How does an antibody grip a surface where lysines and arginines lie among aromatic rings and prolines? Charged tips need water or polar partners, while rings and aliphatic stems favor burial. That was the problem posed by our target, an MmcQ/YjbR family DNA-binding protein from Chromobacteriaceae.

The target sequence was: MPLPAALFDEMLDHARALPGAEFDVKWGGTRVVSIGGKMFLVCGEAGISYKVADDDFLALSGLPGVRPAPYLARARWVQVVSLEALAPDDIRRGIERSRQLVLSKLPKAQRQAWS

The starting antibody Fv was: VH: EVQLVQSGAEVKKPGASVKVSCKASGYSLDFIILYWVRQAPGQGLEWIGEINDVEDTINFNEKFKSRATLTVDTSTSTAYLELSSLRSEDTAVYYCARLADFEYWGQGTLVTVSS VL: DIQMTQSPSSLSASVGDRVTITCKASQNIYIFLAWFQQKPGKAPKGLIYSASYLQSGVPSRFSGSGSGTDFTLTISSLQPEDFATYYCQQELGNSGTFGQGTKVEIK

Structure prediction before any mutation:
Amino acid sequence: MPLPAALFDEMLDHARALPGAEFDVKWGGTRVVSIGGKMFLVCGEAGISYKVADDDFLALSGLPGVRPAPYLARARWVQVVSLEALAPDDIRRGIERSRQLVLSKLPKAQRQAWS
Amino acid sequence: EVQLVQSGAEVKKPGASVKVSCKASGYSLDFIILYWVRQAPGQGLEWIGEINDVEDTINFNEKFKSRATLTVDTSTSTAYLELSSLRSEDTAVYYCARLADFEYWGQGTLVTVSS
Amino acid sequence: DIQMTQSPSSLSASVGDRVTITCKASQNIYIFLAWFQQKPGKAPKGLIYSASYLQSGVPSRFSGSGSGTDFTLTISSLQPEDFATYYCQQELGNSGTFGQGTKVEIK
Repeated sequence: MPLPAALFDEMLDHARALPGAEFDVKWGGTRVVSIGGKMFLVCGEAGISYKVADDDFLALSGLPGVRPAPYLARARWVQVVSLEALAPDDIRRGIERSRQLVLSKLPKAQRQAWS
Repeated sequence: EVQLVQSGAEVKKPGASVKVSCKASGYSLDFIILYWVRQAPGQGLEWIGEINDVEDTINFNEKFKSRATLTVDTSTSTAYLELSSLRSEDTAVYYCARLADFEYWGQGTLVTVSS
Repeated sequence: DIQMTQSPSSLSASVGDRVTITCKASQNIYIFLAWFQQKPGKAPKGLIYSASYLQSGVPSRFSGSGSGTDFTLTISSLQPEDFATYYCQQELGNSGTFGQGTKVEIK
């Protein structure tokens, strides 16, 4: 079952409310949310993609409706393509954690601005 | 229909530079990751480098790092590869590719380096 | 400095054959390997990413397996349109090294 269209807007609204969130539309309609200039959420036509912890990557990418984000597995990104295993609240928590993981890799001065 | 359209064939002398363009046409297209790959006549594929908009990095094959420059002009949706100090062994077809949830390849640009 | 070695360099096969191509990395690349197909005069086409995940639109007769240093692309029943050259590419870290290619020809 594909993701409901309204889910993309719900997840974008959630991500944009997070501290330091920066919304942008890249290259013809892909909606992205960044922190410190680095993406933590990508809403594309195929699904909702975000960064996960190294330890969670294999388990999450093996769930029904979740896969490694195409060509981004080395960065530990997953893509949700259906709600078979993950409920909307699971995705919201995933987005929140993605932001924290991306924030943790920013220069110290930037991290302190939104910690 | 979304395409990556590359600039036309180039003939250059040794020591010159070449700048190959790769323009996204149709609806706006995010690159996510834009690869540059070349193929010398009768040879295999050789990765030159990438612009990784997800991790906000530019990465190069060590072989090209001192001679290659990758840029993007977001106002025109055009990416560029510039390769300097050309030699005859740089004769090849140069491809750009966007690899992510959707895969697009340019048609290739033949660069011939001869005296 | 990761080297990718494909085997064989070429092979001859008939329509309907099962074809297996291997790729060996010079160091552990975990699952960070992609497979590409290329026909003469055409740009490459992605088949598989992350060792075993089919790219959208790729027929299910293509499959990938492996992790670490040893990887395999399998075509379960070769079709006329599958005669091409196949490349593996490692995607670990900040580089993208291709194997030298495997040409699949009509027997």

All the structures and binding effects here were computed, and none was measured at the bench. Binder residues carry H: or L: for the heavy or light chain, numbered sequentially along each, and unprefixed residues belong to the target. Each trial modified the best design so far, the incumbent, and was compared with it.

We began in CDR-H3 with H:Phe102Leu, which was predicted to come out level with the incumbent. The phenylalanine had no steady target contact and the leucine only grazed Trp27, so little was apparently at stake. The starting design stayed.

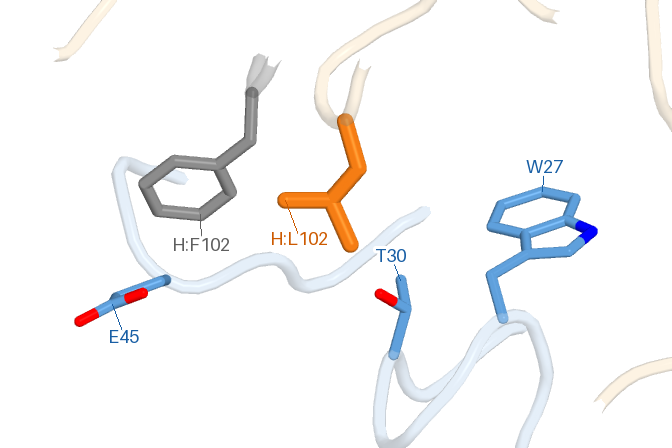
H:Phe102Leu near Trp27, Thr30 and Glu45, with the old side chain gray, the new one orange and target residues blue. In every panel, a dashed line is a polar contact in that particular model; some don't hold up in repeat predictions, and the text doesn't count them.

Under H:Phe31Gly, in CDR-H1, the computed affinity did not move. The ring had rested on Trp27, whereas glycine merely brushed Trp27 and Met39. That aromatic contact seemed dispensable.

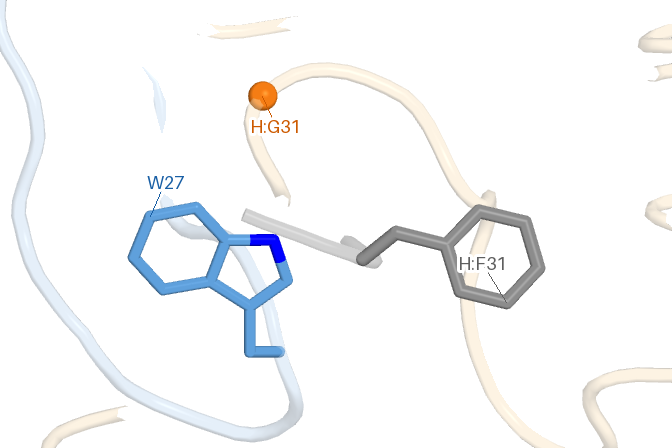
H:Phe31Gly beside Trp27, with the old binder laid onto the new pose.

At the same position, H:Phe31Tyr was neutral for predicted affinity. Tyrosine lay against Lys26, Val32 and Met39 instead of Trp27, and H:Val54 reached Met39, but H:Ile33 left Leu72. With glycine and tyrosine both tolerated, side-chain size seemed to matter little here.

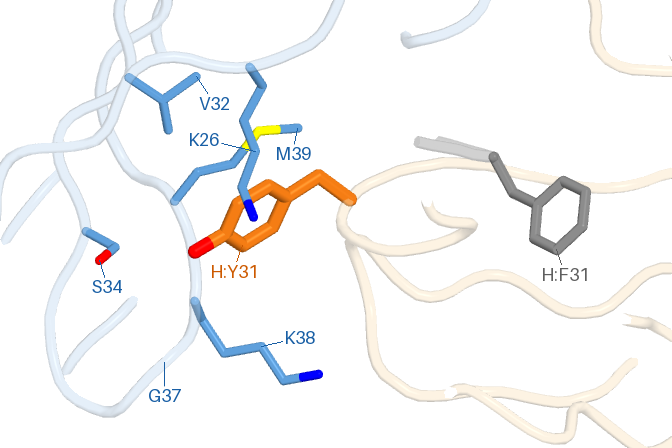
H:Phe31Tyr with target residues including Lys26, Val32 and Met39.

Against the incumbent, H:Asp53Gly likely tied on modelled binding. This CDR-H2 aspartate had no steady partner, and glycine hardly reached Lys38. Elsewhere, hydrogen bonds to Trp27 and Tyr71 appeared and L:Tyr49 slipped off Tyr71, with no net benefit.

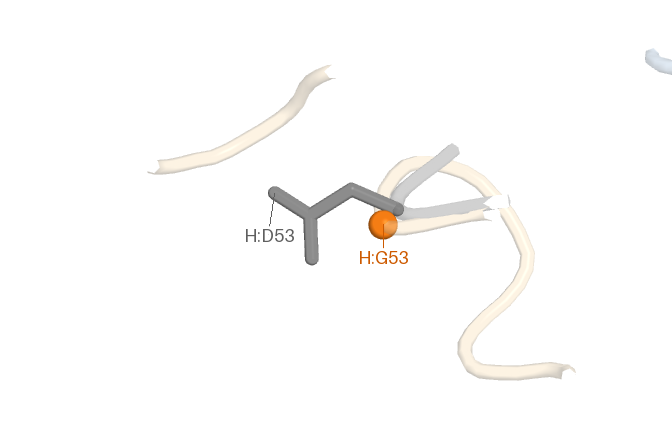
H:Asp53Gly, with no target residue close enough to be drawn.

The H:Asp30Ser variant was expected to associate as readily as the incumbent. Aspartate had leaned on Lys26, while the shorter, neutral serine skimmed Lys26 and Trp27, and H:Glu103 gained a hydrogen bond to Tyr71. The charge appeared optional, and the starting design still stood.

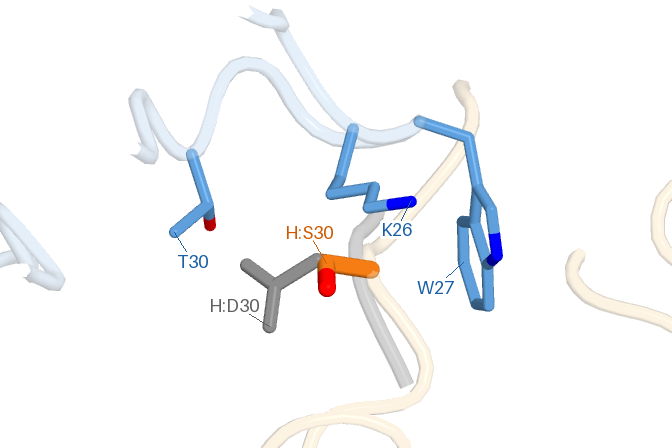
H:Asp30Ser near Lys26, Trp27 and Thr30.

With L:Tyr53Ser in place, the target was predicted to be engaged worse than by the incumbent. This CDR-L2 tyrosine had covered Pro68, but serine made only glancing contact with Arg67. Aromatic faces fit well against proline rings, and new contacts elsewhere, including L:Ile31 on Pro68, apparently could not replace that fit.

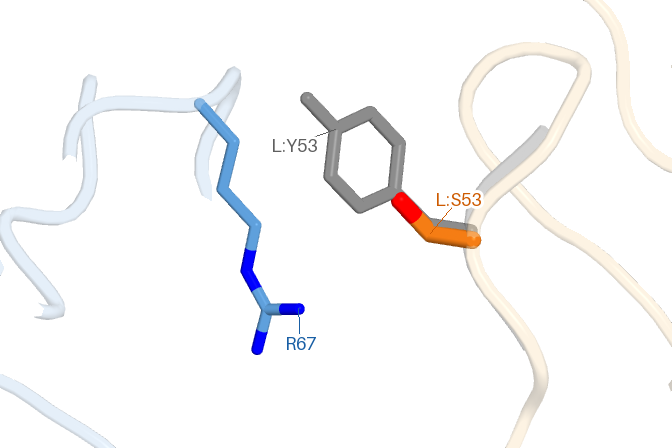
L:Tyr53Ser beside Arg67.

Next came L:Phe32Val/L:Glu91His, computed to finish behind the incumbent. In CDR-L1, phenylalanine had packed against Ala73 and Arg76, whereas valine met Pro68 and Ala73. In CDR-L3, glutamate had grazed Tyr71 and Arg74; histidine packed on the former and made a backbone hydrogen bond with the latter. Meanwhile, L:Tyr49 and L:Gln55 lost their packing on Tyr71, and L:Tyr53 left Pro68. That disruption may explain the loss, though neither swap could be blamed alone.

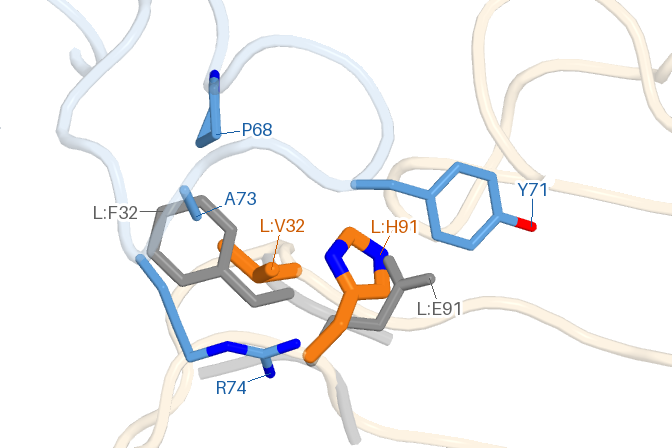
L:Phe32Val/L:Glu91His with Pro68, Tyr71, Ala73 and Arg74.

Under H:Asp30Asn/L:Tyr53Phe, predicted affinity held steady. Asparagine stayed against Lys26, and phenylalanine kept Pro68 while adding Arg67. Taken with the serine result, this suggested that L:Tyr53 contributed through its ring more than its hydroxyl.

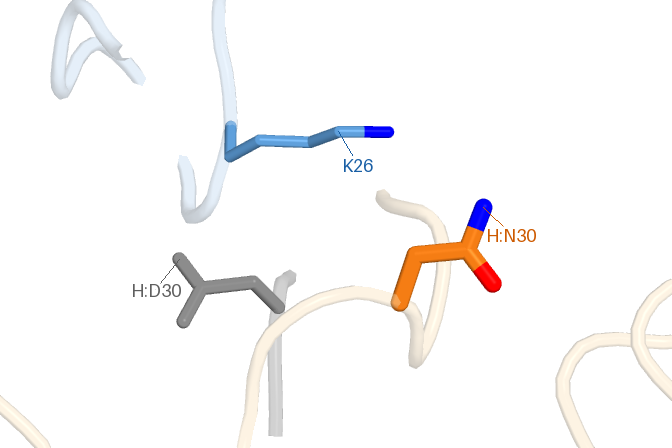
H:Asp30Asn beside Lys26.

The H:Glu50Tyr/L:Gly93Ala pair reduced the modelled affinity. The CDR-H2 glutamate had formed a salt bridge with Arg74, which tyrosine scarcely reached. In CDR-L3, alanine brushed that arginine much as glycine had. Packing on Leu72, Ala73 and Tyr71 was also lost, despite some new contacts. Removing the arginine's counter-charge was the plausible cause, but it was never tested alone.

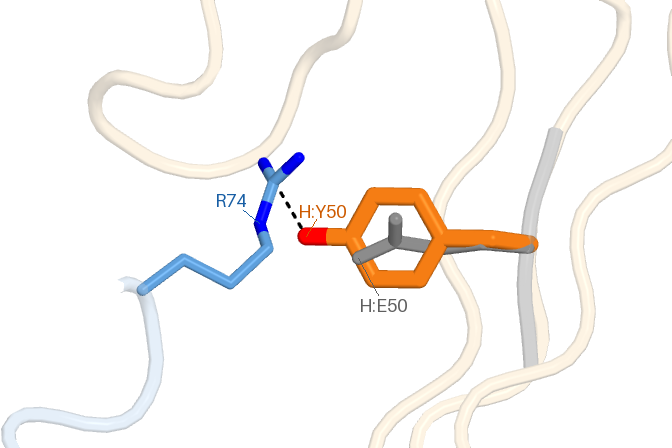
H:Glu50Tyr beside Arg74.

Set against the incumbent, H:Leu29Pro was a likely tie in predicted binding. Leucine had packed on Trp27, and proline only skirted Thr30 and Glu45. Once again CDR-H1 gave up a contact with the tryptophan at no evident cost, and the starting design remained.

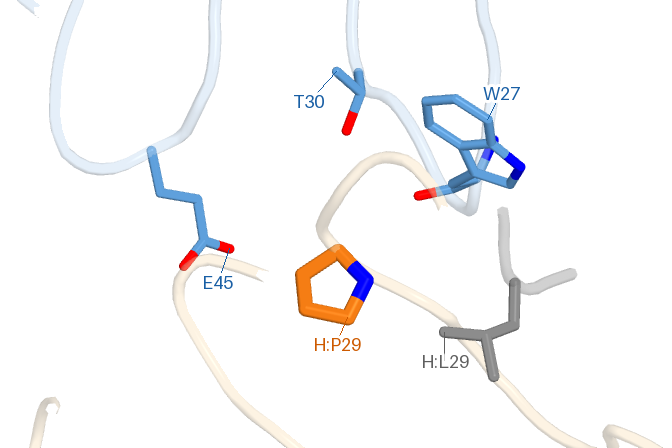
H:Leu29Pro with Trp27, Thr30 and Glu45.

The L:Gly96Leu variant was computed to associate more readily than the incumbent. This CDR-L3 glycine had offered no steady contact, whereas leucine packed against Arg74; H:Val54 also picked up Met39. Arginine has a hydrocarbon stem and a flat head, so a nonpolar neighbor could plausibly support it while leaving its edges free to pair. This design became the incumbent.

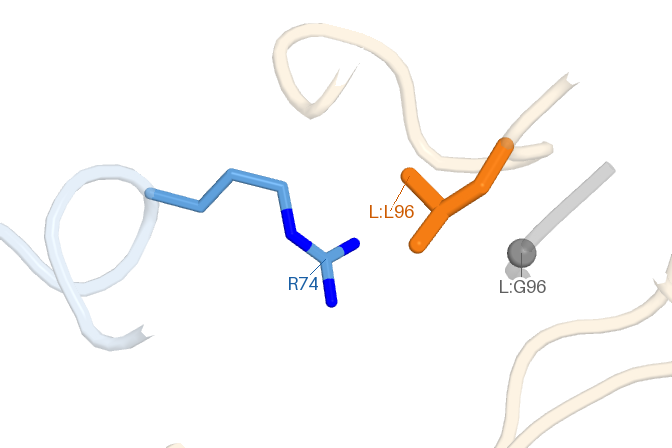
L:Gly96Leu beside Arg74.

With H:Asp101Ser in CDR-H3, the target was expected to be engaged less well. Aspartate had lightly touched Ala46, Pro70 and Gln79. Serine formed hydrogen bonds with Glu45 and Gln79, and H:Arg98 gained a salt bridge to Glu45. However, H:Phe31 lost the contacts it had by then with Lys26, Val32 and Met39. Since that ring had earlier seemed dispensable, the contacts did not clearly explain the decline.

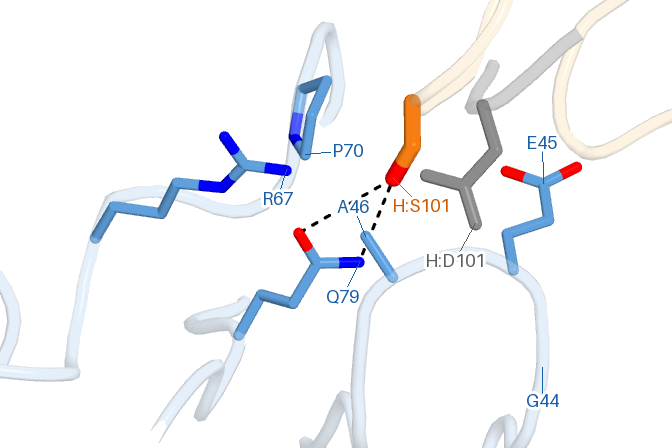
H:Asp101Ser with target residues including Glu45, Ala46, Pro70 and Gln79.

Then H:Asp53Glu was predicted to fall behind the incumbent. In the current design, aspartate held Lys38 through a salt bridge and a backbone hydrogen bond. Glutamate kept no steady contact, and H:Phe31 again lost its packing. The extra methylene perhaps fitted this loop poorly. Glycine had been tolerated, but in a design where the bridge had not formed.

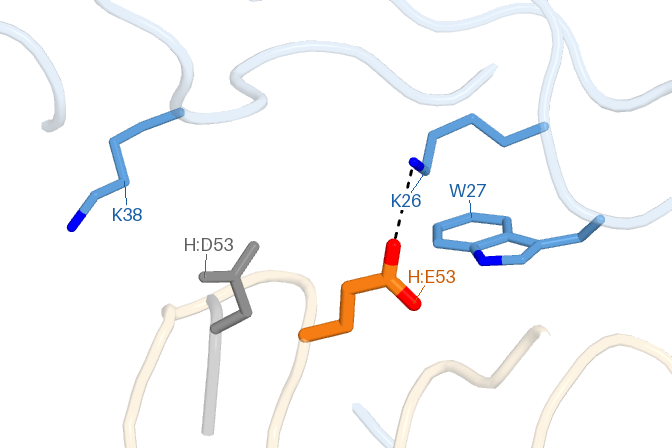
H:Asp53Glu with Lys26, Trp27 and Lys38.

Under L:Leu92Tyr/L:Gly93Ser, the computed affinity moved upward. Tyrosine, like leucine before it, only grazed Arg74. Backbone hydrogen bonds to that arginine from L:Gly93 and L:Glu91 disappeared, serine touched it lightly, and L:Asn94 gained a hydrogen bond to it. CDR-L3 may have settled more favorably around Arg74, but the contacts gave no clear reason and neither swap was isolated. Both were carried forward.

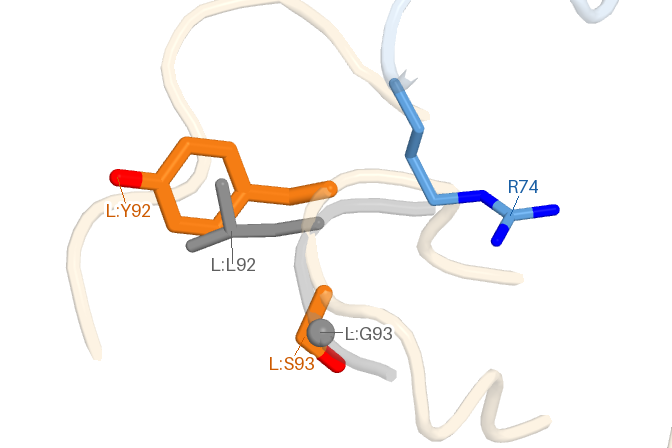
L:Leu92Tyr/L:Gly93Ser beside Arg74.

The H:Leu99Glu swap enhanced predicted affinity. Both side chains packed on Tyr71, and glutamate showed no salt bridge. Around it, H:Ala100 and H:Asp101 took over from H:Arg98 on Trp27, H:Ile32 replaced H:Ile33 on Leu72, and H:Val54 left Trp77. This repacking, or general attraction to a basic surface, might have accounted for the gain. The variant became the incumbent.

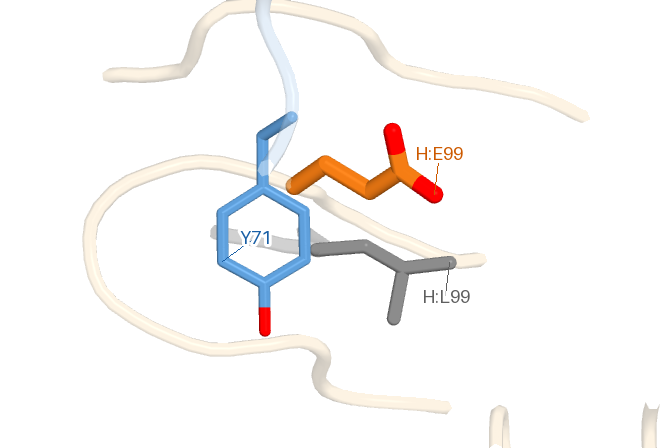
H:Leu99Glu beside Tyr71.

Against that design, H:Glu55Trp/L:Tyr92Trp likely tied on computed binding. In CDR-H2, glutamate had bridged Lys51 and Lys105 and rested on Ala75; tryptophan gave up the bridges and packed on Arg74 and Ala75. The light-chain tryptophan brushed Arg76, as the tyrosine now did. Salt bridges from H:Asp30 to Lys26 and H:Asp53 to Lys38 vanished too. New packing, including L:Phe32 on Arg74, perhaps compensated, and the incumbent stayed.

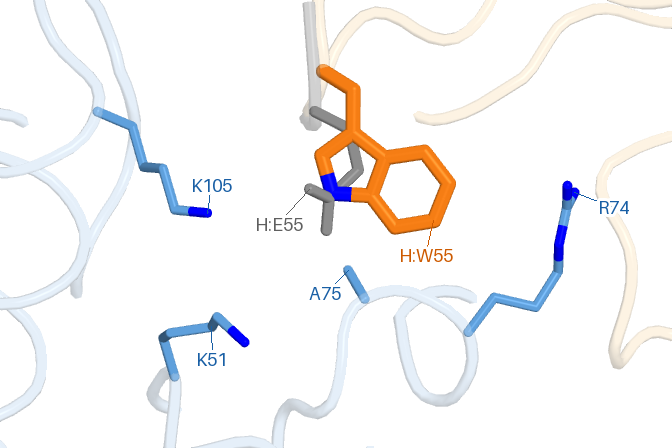
H:Glu55Trp with Lys51, Arg74, Ala75 and Lys105.

The best design overall therefore carried L:Gly96Leu, L:Leu92Tyr/L:Gly93Ser and H:Leu99Glu. It was predicted to bind far better than the start, with a confidently modelled interface.

Its sequence was: VH: EVQLVQSGAEVKKPGASVKVSCKASGYSLDFIILYWVRQAPGQGLEWIGEINDVEDTINFNEKFKSRATLTVDTSTSTAYLELSSLRSEDTAVYYCAREADFEYWGQGTLVTVSS VL: DIQMTQSPSSLSASVGDRVTITCKASQNIYIFLAWFQQKPGKAPKGLIYSASYLQSGVPSRFSGSGSGTDFTLTISSLQPEDFATYYCQQEYSNSLTFGQGTKVEIK

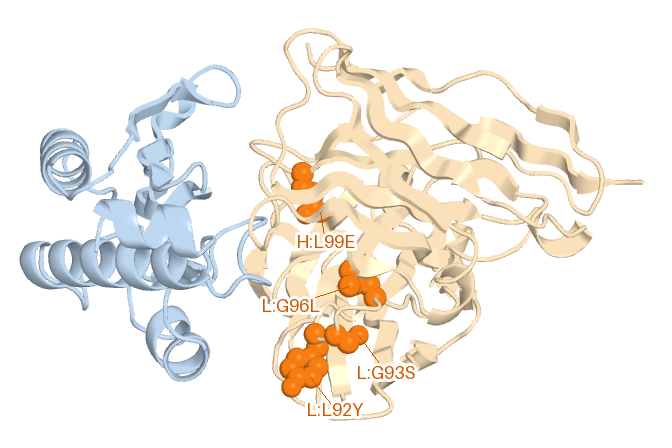
The whole final complex, with the target pale blue, the binder pale orange and side chains that differ from the start as orange spheres.

So what did this target want? The predictions favored surrounding Arg74 with complementary chemistry: a carboxylate at H:50, a nonpolar side chain at L:96, and tyrosine and serine together at L:92 and L:93. They favored an aromatic ring at L:53 over Pro68, and glutamate over leucine at H:99 against Tyr71. In the best model, L:Tyr49 and L:Gln55 also held the stretch from Pro68 to Tyr71, while L:Phe32 covered Phe57 and Arg76.

Acidic residues at H:30, H:53, H:55 and H:56 met the target's lysines, although several of those bridges appeared exchangeable for packing, and H:29 through H:31 tolerated quite different side chains. The predictions argued against serine at L:53 or H:101, against lengthening H:Asp53 to glutamate, and against the paired swaps that removed H:Glu50 or shrank L:Phe32. Above all, they favored keeping the proline-rich patch covered and giving Arg74 both a counter-charge and a surface to rest on.